Biochemist: The target is a bacterial type II toxin-antitoxin system HicB family antitoxin.

Target sequence: MEGMTYKGFTVRIAVDERDDLFVGRILGLQQIVSFEAKRLEELMPAFQSAIDDYLSDFEACRGLPIP

Starting nanobody, numbered sequentially: QVQLVESGGGPVEAGGSLRLSCAASGRTSSINAMAWFRQAPGKEREFLSVLRWISGRTSIADSVKGRFTMSRDPAKITVYLQMNGLKPEDTAVYYCAALNYYLGGKLDKERHFDDWGQGTQVTVSS

Predicted complex (target, then binder):
């Protein structure tokens, strides 16, 4: 994919041929953080939403000592 | 792998209540979400509810909203499904499922989950 970036994150995109989906994995995180999209034009919105949701969940658990 | 064991199913009369439990064991530190599905005879598995583990946030299917509530006990690594106002149409095998990484978006499909329990039968008589 053409080097999508959002809030300093980048992504690796693969095709899941079994389910006919694009699957993205956000790079640079210790946890596996992924998203999926049915069509190519849905990839950027799905990427942005996955990052925003992940950051929101992390902020909800801000008191935890886990890096 | 996470092992999931459902319990609390059984026969119940219409209008009654049941609470299902699903205890997780194994690599439970990887759990990012847990969910309840059900499958009536001859039907596909139906999504009921999901809980995102880190935040505790839940979502519930419209078909059972107001009757079913999902909750958790983080100390026991256990989720619950409280089912009130049961109807004969709720008769099904109820399955617990777990997702072992962070997947963005709505988590309401069978393919989203990695590990599944064997299910517990709920039978609602009139």
């Amino acid at each position: 994919m053409e080097g999508m970036t959002y809030k300093g994150f980048t992504v690796r995109i693969a095709v899941d041929e079994r389910d006919d989906l694009f699957v993205g994995r956000i790079l640079g995180l210790q946890q596996i953080v992924s998203f999926e999209a049915k069509r190519l034009e849905e990839l950027m919105p799905a990427f942005q939403s996955a990052i925003d949701d992940y950051l929101s969940d992390f902020e909800a658990c801000r008191g935890l000592p886990i890096p | 792998q996470v092992q999931l064991v459902e319990s609390g199913g059984g026969p119940v009369e219409a209008g009654g209540s049941l609470r299902l439990s699903c205890a997780a064991s194994g690599r439970t530190s990887s759990i990012n979400a847990m969910a309840w599905f059900r499958q009536a005879p001859g039907k596909e598995r139906e999504f009921l509810s999901v809980l995102r583990w880190i935040s505790g946030r839940t979502s519930i299917a419209d078909s059972v909203k107001g009757r079913f509530t999902m909750s958790r006990d983080p100390a026991k690594i256990t989720v619950y499904l409280q089912m009130n106002g049961l109807k004969p149409e709720d008769t099904a095998v109820y399955y617990c499922a777990a997702l072992n990484y962070y997947l963005g978006g709505k988590l309401d499909k069978e393919r989203h989950f990695d590990d599944w329990g064997q299910g517990t039968q709920v039978t609602v008589s009139s």

Structural biologist: Every structure and binding effect we discuss is computed, not measured.

Biochemist: As a first step, does Tyr102Leu in the binder's CDR3 improve affinity?

Structural biologist: No, predicted affinity drops. Tyr102 makes backbone-to-backbone hydrogen bonds with the target's Ile32 and Ser34, packs against Val33, Asp53 and Tyr54, and hydrogen-bonds to Asp57 and the backbone of Asp53 and Tyr54. With leucine, no reliable binding arrangement emerges, probably because it lacks the ring and hydroxyl that reach from the target's strand to its helix.

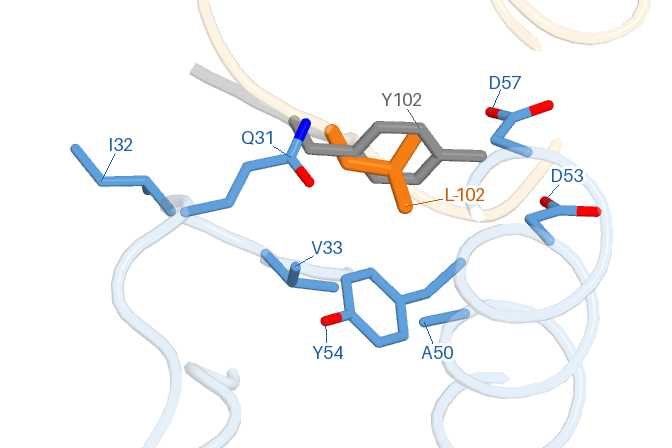
Tyr102Leu near the target's Val33, Tyr54 and Asp57, with the old side chain gray, the new one orange and target residues blue. In every panel, a dashed line is a polar contact in that particular model; the text goes by what most predictions agree on, which may be fewer bonds.

Biochemist: Does Arg111Leu, also in CDR3, loosen the binder's hold?

Structural biologist: Yes, the modelled hold is reduced. Arg111 forms a salt bridge with the target's Glu36 and rests against Asp19. Leucine offers these acidic residues no countercharge, which may be why the variant's placement is uncertain.

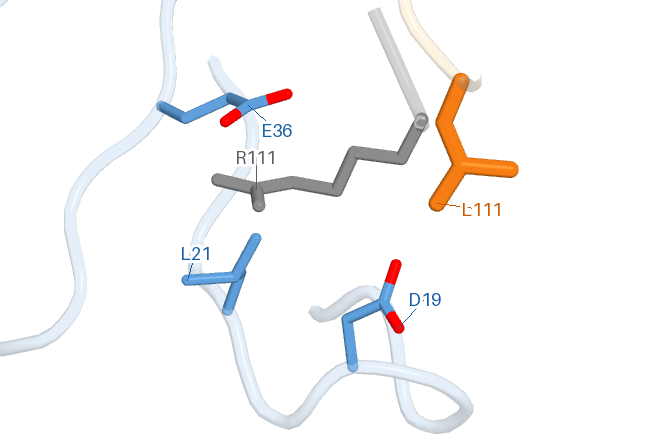
Arg111Leu beside the target's Asp19, Leu21 and Glu36.

Biochemist: With Ser55Ala in CDR2, would the binder hold on more firmly?

Structural biologist: Yes, more firmly in the prediction, and this becomes the incumbent. Serine only grazes the target's Asp57 and Cys61, whereas alanine packs against Asp57. A methyl group may settle against this helix more easily than a hydroxyl that needs a partner.

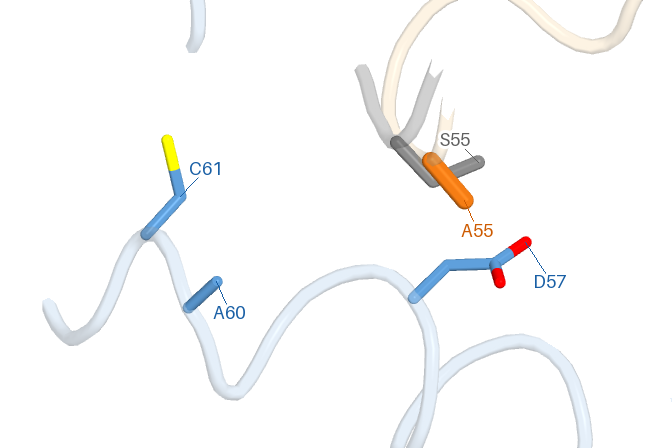
Ser55Ala near the target's Asp57, Ala60 and Cys61.

Biochemist: What is the net effect of adding Gly104Met, in CDR3, to the incumbent?

Structural biologist: A large predicted loss. Gly104 hydrogen-bonds backbone to backbone with the target's Ser34, and with methionine the complex cannot be modelled with confidence. Such a close approach may leave no room for a bulky side chain, or may require glycine's flexibility.

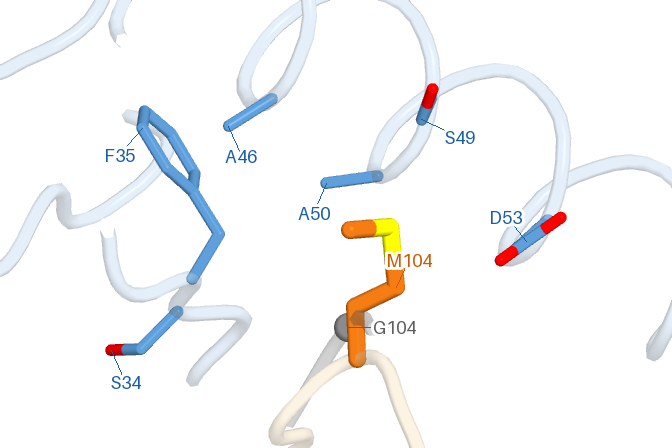
Gly104Met near the target's Ser34, Phe35 and Ala50.

Biochemist: Would Arg111Leu hurt the grip now that Ala55 is in place?

Structural biologist: Yes, it is expected to weaken binding greatly. Here the arginine lies against the target's Leu21 as well as Asp19, and still pairs with Glu36. Leucine again yields no dependable complex, so Ala55 does not appear to compensate.

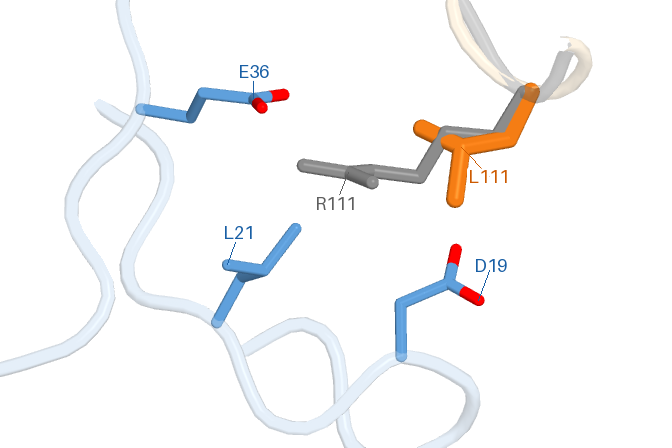
Arg111Leu laid onto the earlier design's pose, with the target's Asp19, Leu21 and Glu36.

Biochemist: Does Arg111Lys, which keeps the charge, improve affinity?

Structural biologist: No, computed affinity falls sharply, and the binder finds no convincing position. Charge alone seems insufficient. Arginine's longer reach and broad, flat guanidinium group may let it engage the target's Glu36 while lying against Asp19 and Leu21.

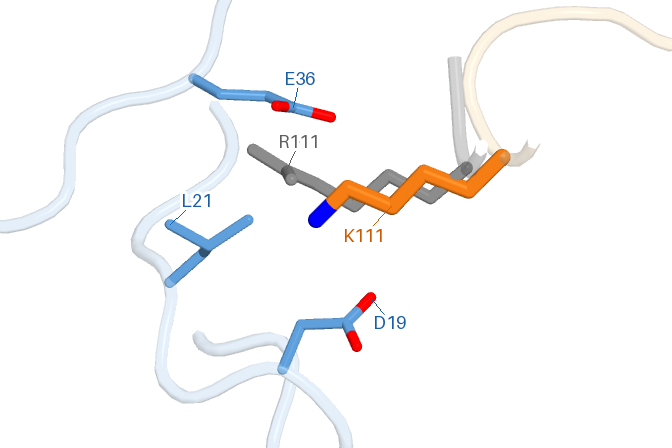
Arg111Lys with the target's Asp19, Leu21 and Glu36.

Biochemist: Does reversing the charge with Arg111Glu reduce the hold?

Structural biologist: Yes, the predicted hold is much reduced, again without a trustworthy arrangement. Glutamate cannot replace the salt bridge to the target's Glu36, and would probably be repelled by both that residue and Asp19.

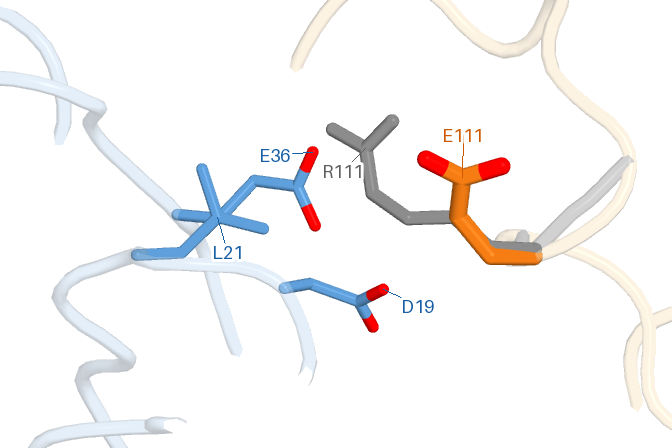
Arg111Glu laid onto the earlier design's pose, near the target's Asp19, Leu21 and Glu36.

Biochemist: Would the binder hold on more firmly with Tyr102Arg?

Structural biologist: No, far less firmly, according to the model. The incumbent's tyrosine packs against the target's Val33, Tyr54 and Asp57 and keeps its hydrogen bonds. Arginine could in principle pair with Asp57, but no credible complex appears, suggesting that the site depends on tyrosine's rigid shape.

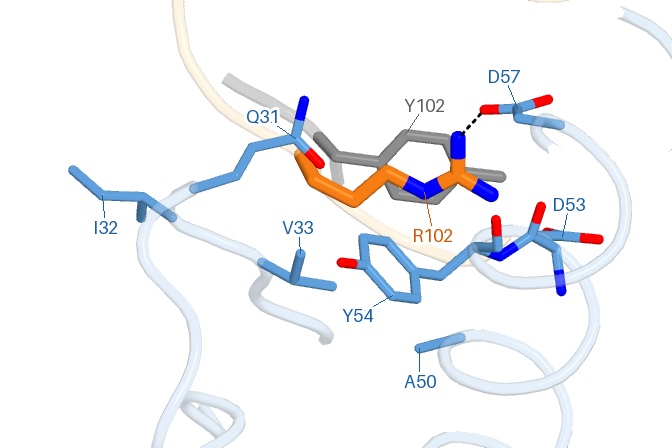
Tyr102Arg among the target's Val33, Asp53, Tyr54 and Asp57.

Biochemist: What does Met34Phe, in the binder's CDR1, do to binding overall?

Structural biologist: It gives a predicted net gain and is carried forward. Neither side chain has a lasting contact with the target, although the binder's Ile54 now packs against the target's Asp57. Position 34 usually faces into a nanobody's core, so phenylalanine may adjust how the loops sit, but the contacts do not establish that.

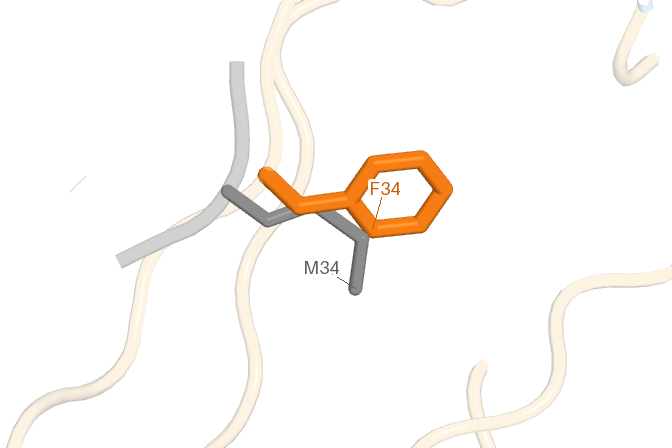
Met34Phe, with no target residue close enough to be drawn.

Biochemist: Would going back with Ala55Ser hurt this incumbent's grip?

Structural biologist: Yes, predicted binding weakens substantially. Alanine's packing against the target's Asp57 dwindles to a glancing touch, and a contact regained between the binder's Arg111 and the target's Leu21 does not make up for it. Alanine is thus preferred with or without Phe34.

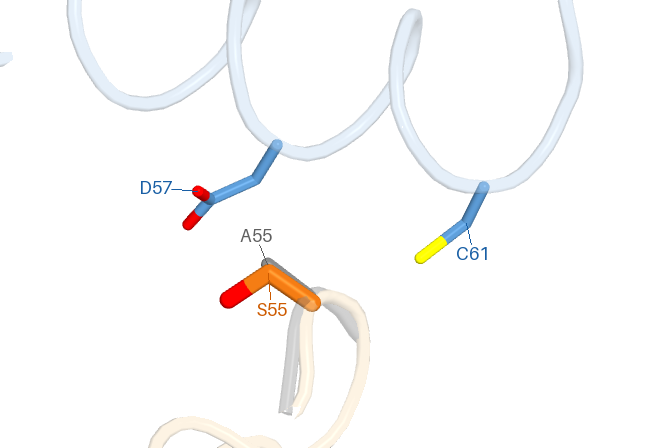
Ala55Ser beside the target's Asp57 and Cys61.

Biochemist: Does Asn32Arg in the binder's CDR1 raise affinity?

Structural biologist: No, modelled affinity drops steeply. Asparagine just brushes the target's Gln31, and arginine only skims Gln31, Ile66 and Pro67. Elsewhere, the binder's Arg57 gains a salt bridge with the target's Asp53. These contacts do not explain the loss.

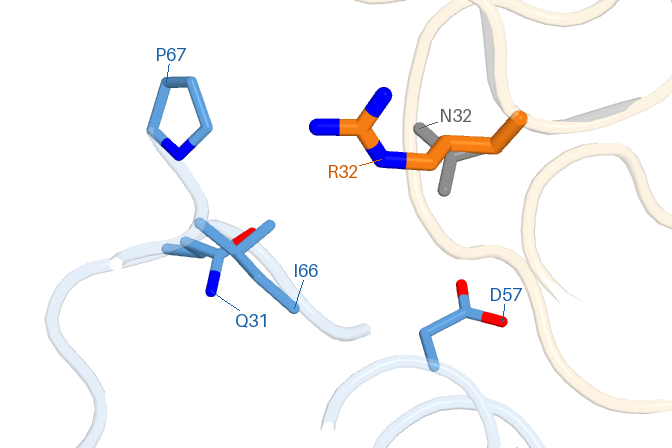
Asn32Arg, with the old binder laid onto the new pose, near the target's Gln31, Ile66 and Pro67.

Biochemist: Does Tyr101Ile in CDR3 weaken the hold?

Structural biologist: No, the computed hold becomes firmer, making this the incumbent. Tyrosine packs against the target's Ile32 and Ser34, and isoleucine against Ile32 alone. The binder's Ile54 also loses its contact with the target's Asp57. The gain is not evident from the contacts, but a beta-branched side chain may favor the extended backbone with which neighboring Tyr102 meets the target.

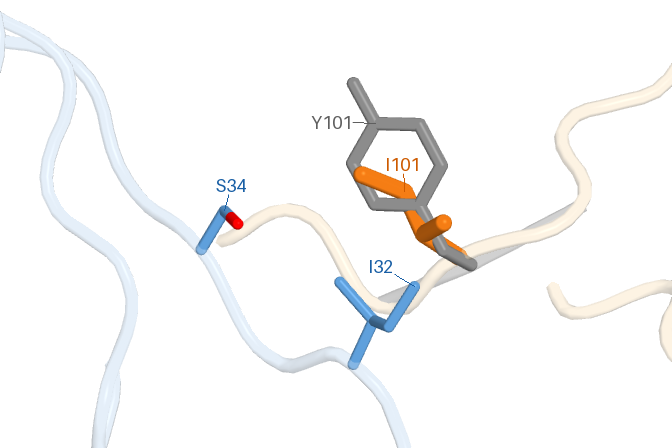
Tyr101Ile next to the target's Ile32 and Ser34.

Biochemist: Would its isomer, through Ile101Leu, give a firmer hold?

Structural biologist: No, the prediction is much less firm. Leucine also packs against the target's Ile32, and the binder's Arg111 picks up the target's Leu21, so no missing contact accounts for it. Since isoleucine outdoes both leucine and tyrosine, branching next to the backbone may matter more than hydrophobicity alone.

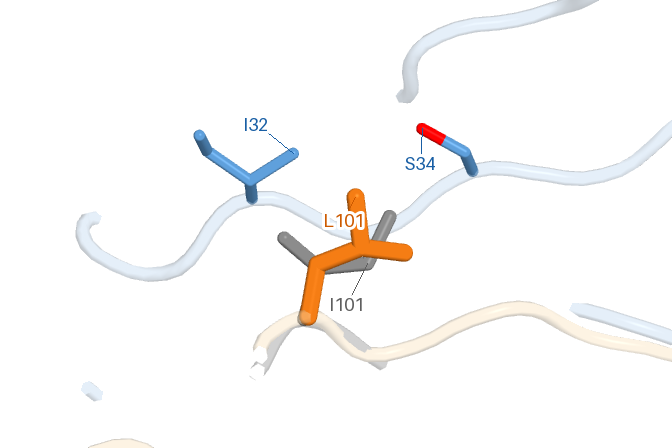
Ile101Leu next to the target's Ile32 and Ser34.

Biochemist: What is the net effect of His112Arg in CDR3?

Structural biologist: A large loss in predicted binding. Histidine's hydrogen bond to the target's Glu36 becomes a salt bridge, which looks attractive on paper. However, the binder's Arg111 already pairs with that glutamate, so a second long, positive side chain may crowd or repel it.

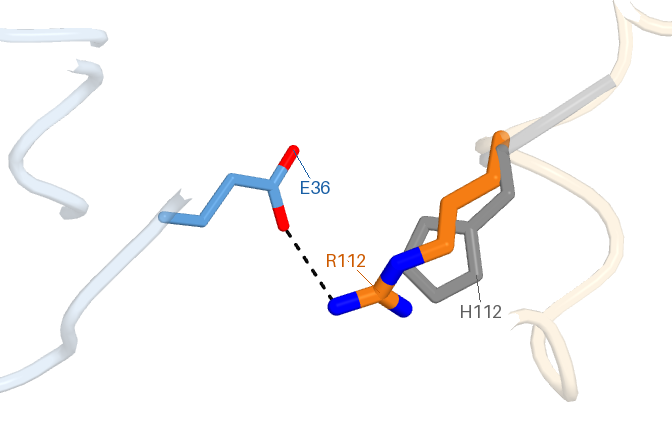
His112Arg beside the target's Glu36.

Biochemist: Would Ile54Met in CDR2 hurt the grip?

Structural biologist: No, it is expected to improve it, and the mutation is kept. Isoleucine packs against the target's Phe58 and Cys61. Methionine retains both and adds the target's Tyr54 and Asp57, so its longer, flexible chain probably fits this helical face more fully.

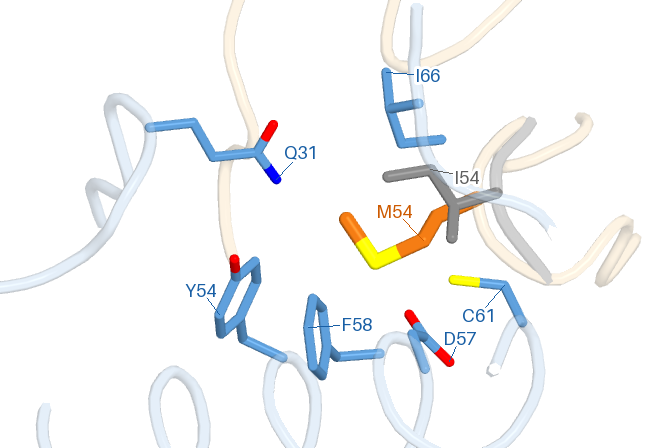
Ile54Met with the target's Tyr54, Asp57, Phe58 and Cys61.

Biochemist: Does Tyr102Thr improve affinity?

Structural biologist: No, predicted affinity falls markedly, and the binder's placement becomes unreliable. Threonine has a hydroxyl but is probably too short to reproduce tyrosine's hydrogen bonds to the target's Asp57 and Asp53 backbone, or its packing against Val33 and Tyr54.

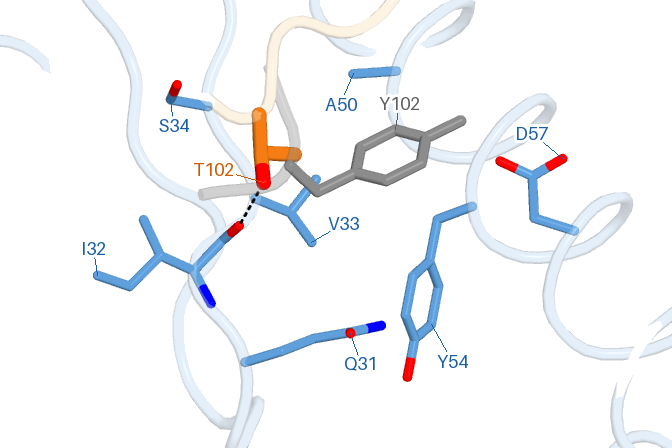
Tyr102Thr near the target's Val33, Tyr54 and Asp57.

Biochemist: Which design comes out best overall?

Structural biologist: The one combining Met34Phe, Ile54Met, Ser55Ala and Tyr101Ile. It is predicted to bind far better than the starting nanobody, with a confidently modelled interface.

Final sequence: QVQLVESGGGPVEAGGSLRLSCAASGRTSSINAFAWFRQAPGKEREFLSVLRWMAGRTSIADSVKGRFTMSRDPAKITVYLQMNGLKPEDTAVYYCAALNIYLGGKLDKERHFDDWGQGTQVTVSS

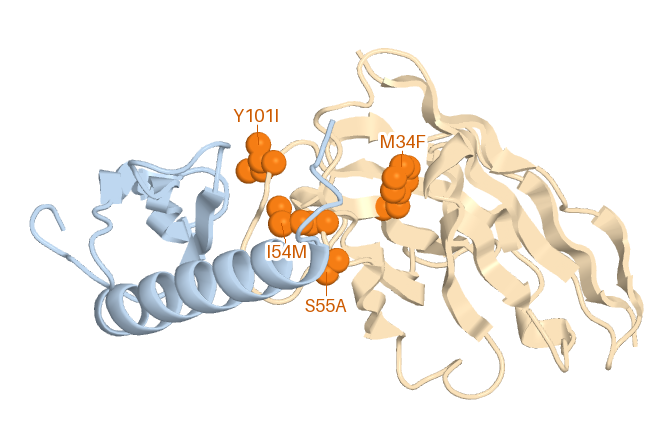
The whole final complex, with the target pale blue, the binder pale orange and side chains that differ from the start as orange spheres.

Biochemist: So what does this target want from a binder?

Structural biologist: The predictions favor a CDR3 that pairs backbone to backbone with the target's Ile32 and Ser34. On the binder, that means tyrosine at 102, reaching across to the helix, and glycine at 104. Isoleucine is preferred at 101, while Leu103, which is never varied, packs against the target's Ser34 and Phe35. The target's Glu36 is best served by Arg111 for the salt bridge and His112 for a hydrogen bond.

Against the target's helix, the predictions favor flexible, nonpolar methionine at binder position 54 and small, nonpolar alanine at 55. The binder's Arg57 also forms a salt bridge with the target's Asp57 in the final model, though its contribution is untested. Away from the interface, phenylalanine is preferred at binder position 34.

They argue against replacing Tyr102 or Arg111, even with side chains that keep a hydroxyl or the charge, and against bulk at 104, leucine at 101, serine at 55 and arginine at 32 or 112. An extra salt bridge is no guarantee of better predicted binding here, where the gains come from uncharged side chains that seem to improve the fit.